The target is a protein-tyrosine-phosphatase from Pseudomonadota, possibly one domain of a larger protein. The site is mostly loops, mixing charged side chains with hydrophobic patches, and the binder is a helical miniprotein of 79 residues.

Target sequence: MHSKIYWIETIANLRLAIMARPRAGDWLQDEISHWKESGVEIVVSLLESEEVSELELELEATFCRQNDIAFISFPIPDRGLPTDTQAALRLASTLTNTGKPVAIHCRAGIGRSSIMAAAVLITAGFTPEEALHAIQKARGLPIPDTDNQRNWVLELKS

Starting binder: NFPGLSPREQKKIHYEKMIRKYKRLYEELKKELAQAKALLKKADPSEKTNYEDMIEEIKEEIKEVKEELAKYKALLAAL

Predicted structure:
């Protein structure tokens, strides 16, 4: 049993997923090996440092690199917004330009992961409404967590 | 790799490991469920559906973990 990777239906050259945080301890290496086997080449963690400690994920970056997965930390407050919208958009542009399969996680893979994934999709040419629809279809439940998060996505400009 | 162990002994070690891993995951999911229920109690009306959906997803994960535990316990008992 492995944590689910929610691949978003996109255009041909954009491979993007959201997911919940990996399970720690005895599960962590198995979870990350499964990401590699599933084709993930870049992982973006949106967890804050306090969450990393709480969830026992300090070795996530190391294990990603050992599996040839690039690891990027871009903390977003839980149930919140990127503190710097322009930094989020720069990250979205960087991810889109790699052409590599990207998986984005927060704690549950619903709120923060959805808004960062939406920023990637919008940078790639989706309208905000198209991005949210595609992410919700992949995740299989309402996304994101809050009205403020939804409005942040709806107000992004390509 | 256990070169001095029979196939049966290798299976026993594997099943016992999986039982321990799933028991830990079950306890973590129970904590997450309690946290999600506490957040639902404090949630604004516009956020209640999101927490309710999260809670149902955690309950489904718990169901899956219980099924995996039962599977490995049965495999161990059949050795």
């Amino acid at each position: 049993m492995h944590s689910k990777i929610y691949w978003i239906e996109t255009i041909a050259n954009l491979r993007l997923a959201i997911m919940a945080r990996p399970r720690a301890g005895d599960w962590l290496q198995d979870e990350i090996s499964h990401w590699k086997e599933s084709g993930v080449e870049i992982v973006v963690s949106l967890l804050e440092s306090e969450e990393v400690s709480e969830l026992e994920l300090e070795l996530e970056a190391t294990f990603c690199r050992q599996n040839d997965i690039a690891f990027i930390s871009f903390p977003i407050p839980d149930r919140g917004l990127p503190t710097d919208t322009q930094a989020a958009l720069r990250l979205a542009s960087t991810l889109t330009n790699t052409g590599k399969p990207v998986a984005i996680h927060c704690r549950a893979g619903i709120g923060r992961s959805s808004i960062m994934a939406a920023a990637v999709l919008i940078t790639a040419g989706f309208t905000p409404e198209e991005a949210l629809h595609a992410i919700q279809k992949a995740r299989g439940l309402p996304i994101p967590d809050t009205d403020n998060q939804r409005n942040w996505v709806l107000e992004l400009k390509s | 790799n256990f070169p001095g162990l029979s196939p049966r002994e290798q299976k026993k070690i594997h099943y016992e490991k999986m039982i321990r891993k799933y028991k830990r995951l079950y306890e973590e999911l129970k904590k997450e469920l309690a946290q999600a229920k506490a957040l639902l109690k404090k949630a604004d009306p516009s956020e209640k559906t999101n927490y309710e959906d999260m809670i149902e997803e955690i309950k489904e994960e718990i169901k899956e973990v219980k099924e995996e535990l039962a599977k490995y316990k049965a495999l161990l008992a059949a050795l």

Every structure and outcome here is a computed prediction, with nothing measured experimentally. Each trial mutates the baseline, meaning the best binder so far.

## Trial 1: Positions 21 and 22

Which way does binding move with K to M at position 21 and Y to F at 22? In the binder's first helix, K21 touches target D26, W27 and D30, while Y22 meets target M1 and W27.

Predicted binding deteriorates sharply, leaving no reliable pose. Removing a charge or a hydroxyl could matter, but the effects can't be separated.

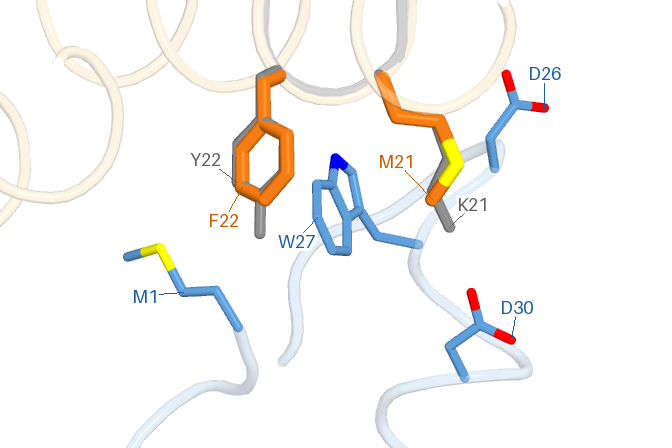
K21M and Y22F overlaid on the earlier pose, with old side chains gray, new ones orange, and target M1, D26, W27 and D30 blue. In every panel, a dashed line is a polar contact in that particular model; the discussion ignores those that don't recur across predictions.

## Trial 2: Positions 53 and 57

Are D to I at position 53 and E to M at 57 worth keeping? In the second helix, D53 rests against target L141 and E57 forms a salt bridge with target R139.

No, predicted binding declines. I53 reaches target L141 and P142, but M57 only grazes the target, so the lost salt bridge may be responsible.

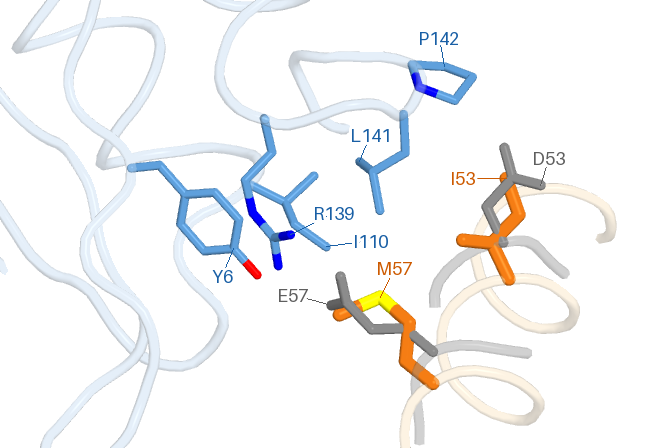
D53I and E57M near target R139, L141 and P142.

## Trial 3: Positions 32 and 51

Can E to I at position 32 with Y to F at 51 out-bind the baseline? E32 pairs with target R21 and R23, and Y51 brushes target R79.

No, it is predicted to fall far short, with no clear placement. Isoleucine's inability to balance the arginines' charge may contribute.

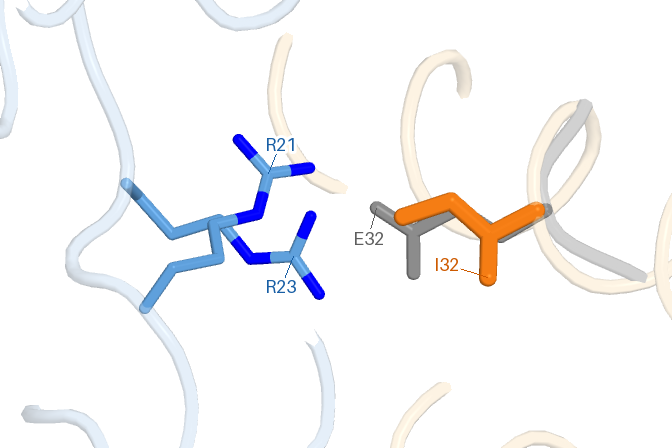
E32I overlaid on the earlier pose beside target R21 and R23.

## Trial 4: Positions 22, 50 and 57

How does binding respond to Y to H at position 22, N to S at 50 and E to K at 57? Y22 touches target M1 and W27, N50 hydrogen-bonds to target D145's backbone, and E57 pairs with target R139.

Predicted binding holds about level. The binder shifts, S50 bonds to target G140's backbone, and K57 sits near the similarly charged target K4. New packing against target A24, L141 and P142 may offset lost salt bridges. The baseline stays.

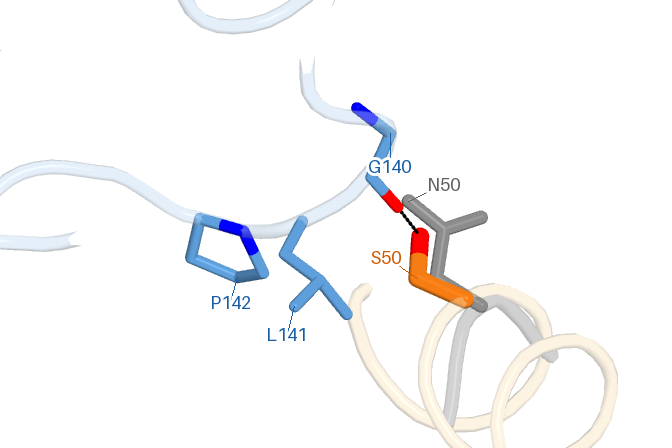
N50S near target G140, L141 and P142, with the old binder overlaid on the new pose.

## Trial 5: Positions 24 and 32

Would R to Y at position 24 and E to L at 32 be worth adopting? R24 skims target D26, while E32 pairs with target R21 and R23.

No, modelled binding drops steeply and the pose becomes uncertain. As in trial 3, position 32 loses its acid, a plausible common cause.

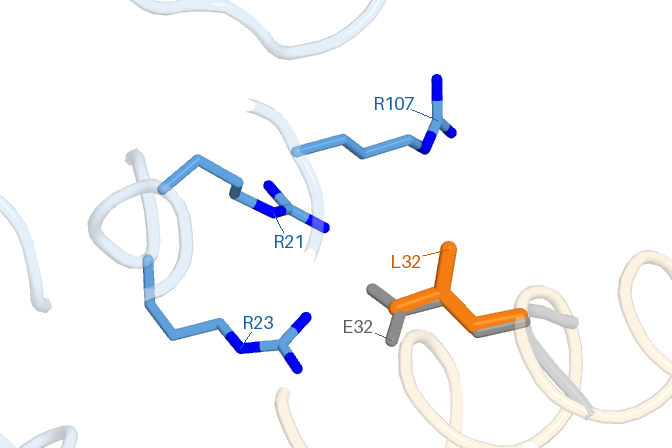
E32L overlaid on the earlier pose near target R21, R23 and R107.

## Trial 6: Positions 24 and 25

Can R to N at position 24 with L to D at 25 beat the baseline? R24 has only glancing contact with target D26, but L25 nestles against target R23 and W27.

No, predicted binding is far weaker, without a dependable pose. A short, charged aspartate probably replaces leucine's hydrophobic packing poorly, though it isn't tested alone.

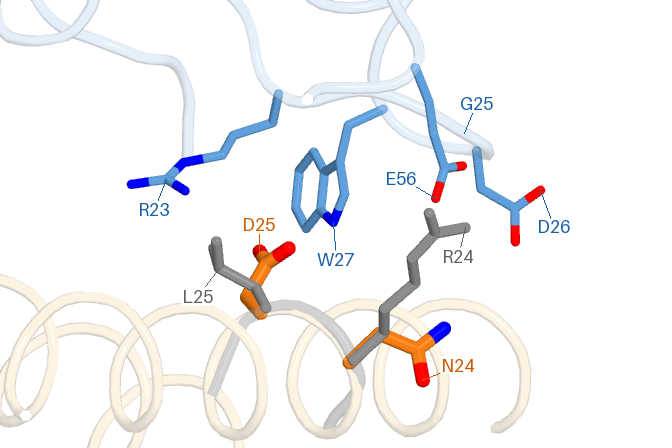
R24N and L25D overlaid on the earlier pose near target R23, D26 and W27.

## Trial 7: Positions 21 and 50

What happens to binding with K to M at position 21 and N to T at 50? K21 touches target D26 and W27 and pairs with target D30; N50 bonds to target D145's backbone.

Predicted binding improves greatly, and both mutations enter the baseline. M21 retains the contacts with target D26 and W27, while T50 lies against target P142 and bonds to its backbone. Elsewhere, binder L39 meets target R79 and binder S46 bonds to target D147, although some salt bridges disappear. A better fit along the target loop may explain the gain, but neither mutation earns sole credit.

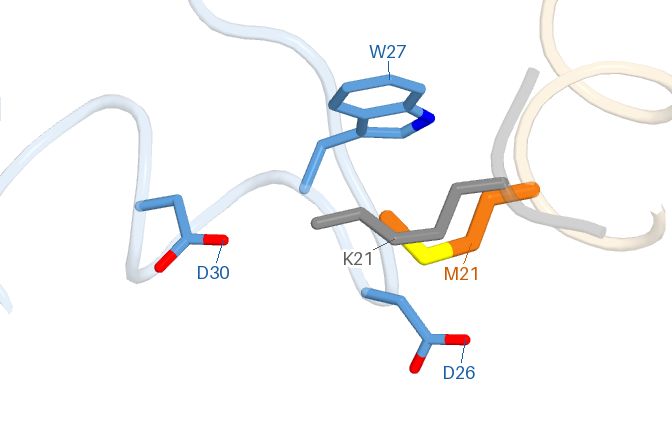
K21M beside target D26, W27 and D30.

## Trial 8: Position 51

Is Y to H at position 51 worth keeping? Y51 now hydrogen-bonds to target R79 and the backbone of target D145.

Not especially: predicted binding barely changes, so tyrosine stays. Histidine keeps only the bond to target R79, suggesting the backbone bond adds little.

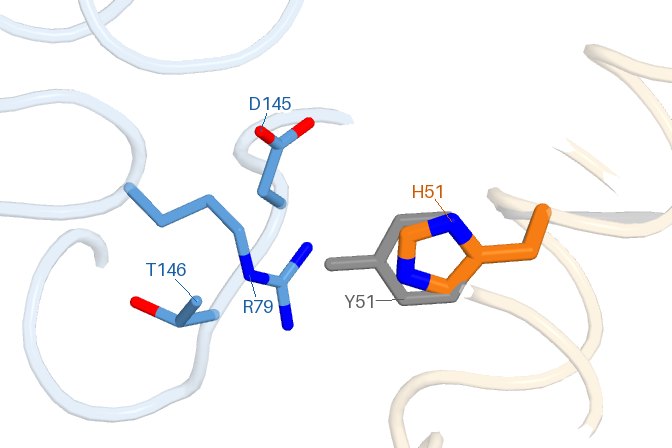
Y51H near target R79, D145 and T146.

## Trial 9: Positions 22 and 23

Can Y to F at position 22 with K to E at 23 outdo the baseline? Y22 leans on target M1 and W27, while K23 has no consistent partner.

No, the prediction is far worse, with no settled pose. The contacts don't explain this loss.

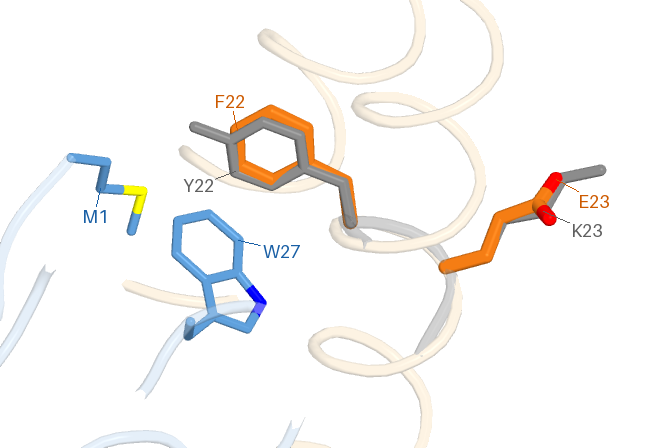
Y22F and K23E overlaid on the earlier pose, with target M1 and W27.

## Trial 10: Phenylalanine at position 50

Where does T to F at position 50 take binding? T50 fits against target P142 and bonds to its backbone.

Sharply downward, by prediction, with no convincing pose. Phenylalanine lacks the hydroxyl and probably crowds the loop.

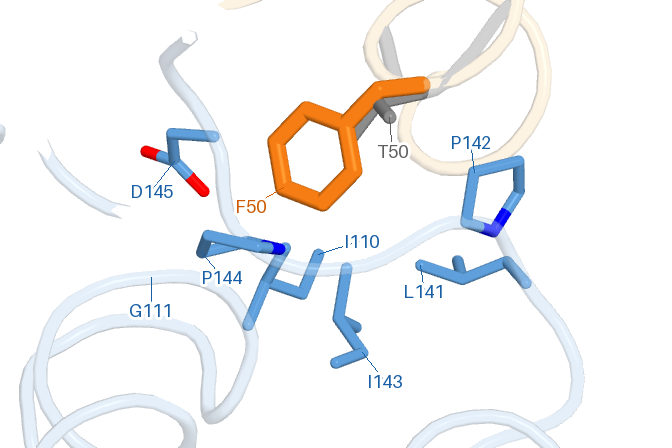
T50F overlaid on the earlier pose near target I110, P142 and D145.

## Trial 11: Serine at position 50

Would T to S at position 50, again replacing the contact with target P142, be worth adopting?

No, predicted binding declines steeply and the placement is unreliable. Serine keeps the hydroxyl, so threonine's methyl may supply packing or orient the bond. Serine's tolerance in trial 4 comes with other mutations and a shifted pose.

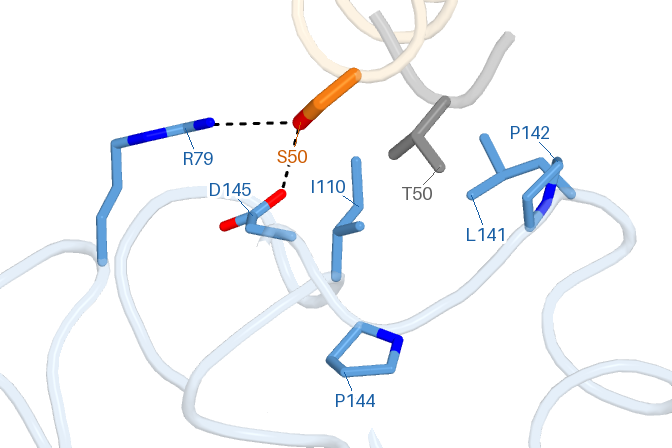
T50S near target L141, P142 and D145.

## Trial 12: Position 32

Can E to D at position 32 out-bind the baseline? E32 currently forms a salt bridge with target R21.

Yes, it is predicted to, and D32 is carried forward. The salt bridge persists. A shorter acid may hold it with less flexibility, though the contacts alone don't explain the gain.

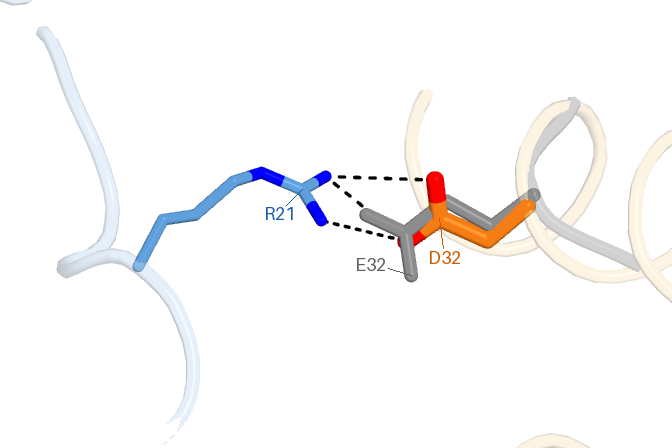
E32D beside target R21.

## Trial 13: Positions 24 and 39

How does binding change with R to Y at position 24 and L to D at 39? R24 now pairs with target E56, and L39 rests on target R79.

Modelled binding deteriorates badly, with no trustworthy pose. Leucine may suit the arginine's hydrocarbon stem better than an acid does, but either mutation could contribute.

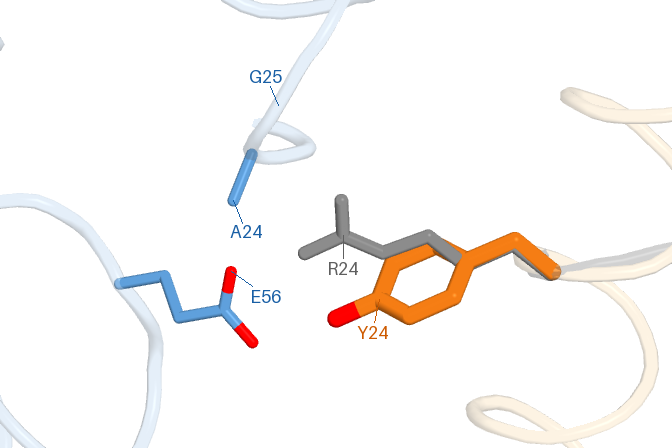
R24Y overlaid on the earlier pose near target A24, G25 and E56.

## Trial 14: Positions 22, 47 and 53

Are Y to F at position 22, E to S at 47 and D to I at 53 worth keeping? Y22 touches target M1 and W27, E47 meets target T146 near the like-charged D147, and D53 touches target L141.

Not especially: predicted binding is similar, so the baseline stands. F22 keeps target W27, I53 keeps target L141, and S47 bonds to target D145's backbone. Reduced repulsion may offset binder T50's lost packing against target P142. F22 is tolerable here, which cautions against blaming it alone for trials 1 and 9.

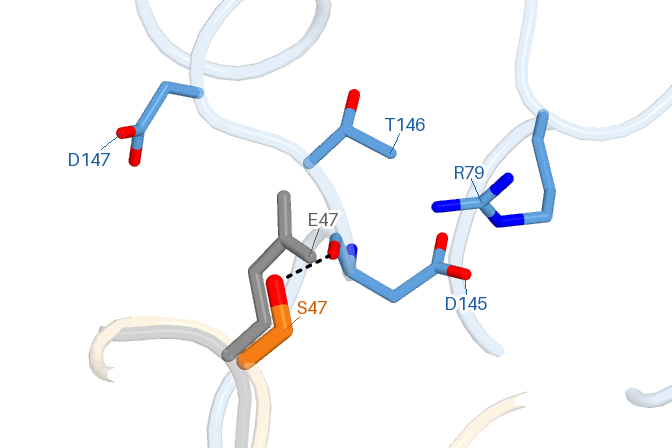
E47S near target D145, T146 and D147.

## Trial 15: Positions 50 and 53

Can T to W at position 50 with D to V at 53 surpass the baseline? T50 contacts target P142 and D145, and D53 touches target L141.

No, predicted binding falls far short, and no firm pose emerges. Given trial 10, bulk at position 50 is the likelier cause.

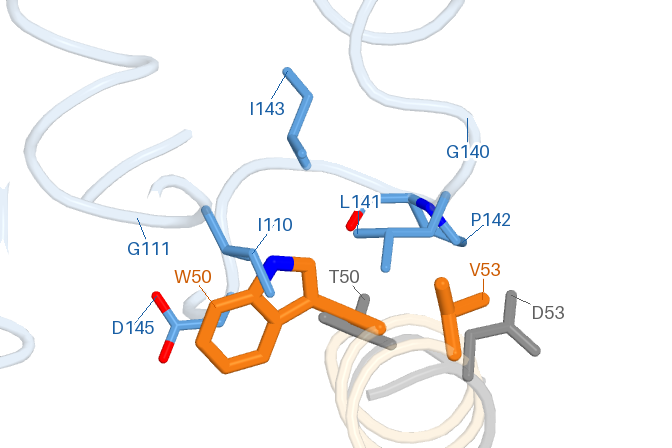
T50W and D53V overlaid on the earlier pose near target L141, P142 and D145.

## Trial 16: Positions 24, 25 and 53

Which way does binding go with R to Y at position 24, L to W at 25 and D to A at 53? R24 pairs with target E56, L25 touches target R23 and W27, and D53 meets target L141.

Predicted binding improves, and all three are kept. Y24 lies against target A24 and W27, W25 against target R21 and R23, and A53 against target L141. Binder E28 gains a salt bridge with target R21. Aromatic rings often pack well against arginine, which may help, although no mutation is isolated. Y24's presence here suggests its partners drive the losses in trials 5 and 13.

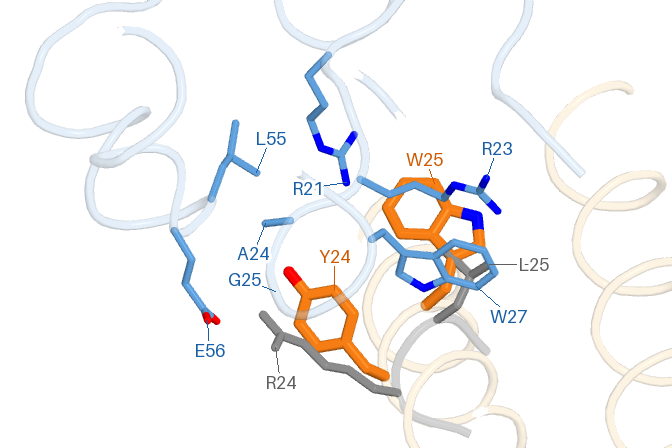
R24Y and L25W near target R21, R23, A24 and W27.

## What this target wants

The best design comes from trial 16 and is predicted to bind far better than the start. It carries M21, Y24, W25, D32, T50 and A53.

Final binder: NFPGLSPREQKKIHYEKMIRMYKYWYEELKKDLAQAKALLKKADPSEKTTYEAMIEEIKEEIKEVKEELAKYKALLAAL

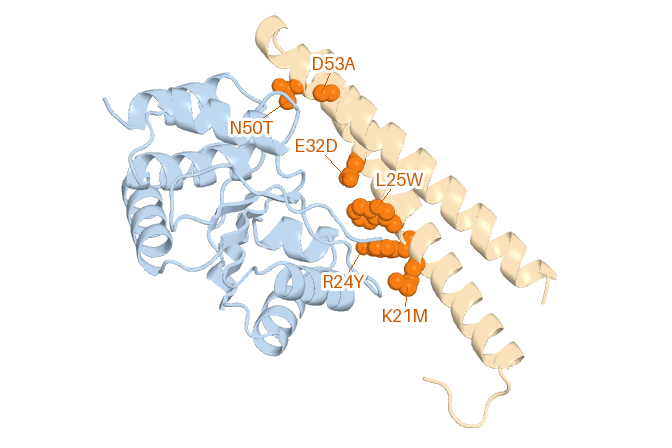
The final complex, with the target pale blue, the binder pale orange and side chains changed from the start as orange spheres.

On the binder's first helix, the predictions favor hydrophobic or aromatic side chains at 21, 22, 24 and 25, covering target W27 and nearby arginines. Acids at 28 and 32 face target R21, with aspartate preferred at 32, and leucine at 39 meets target R79.

On the second helix, they favor threonine at 50 against target P142. A hydrogen-bonding ring at 51 serves target R79 and an acid at 57 serves target R139, while 53 appears more permissive.

The predictions argue most directly against enlarging T50 or trimming it to serine. Combined mutations also caution against removing the acid at 32 or placing aspartate at 25 or 39.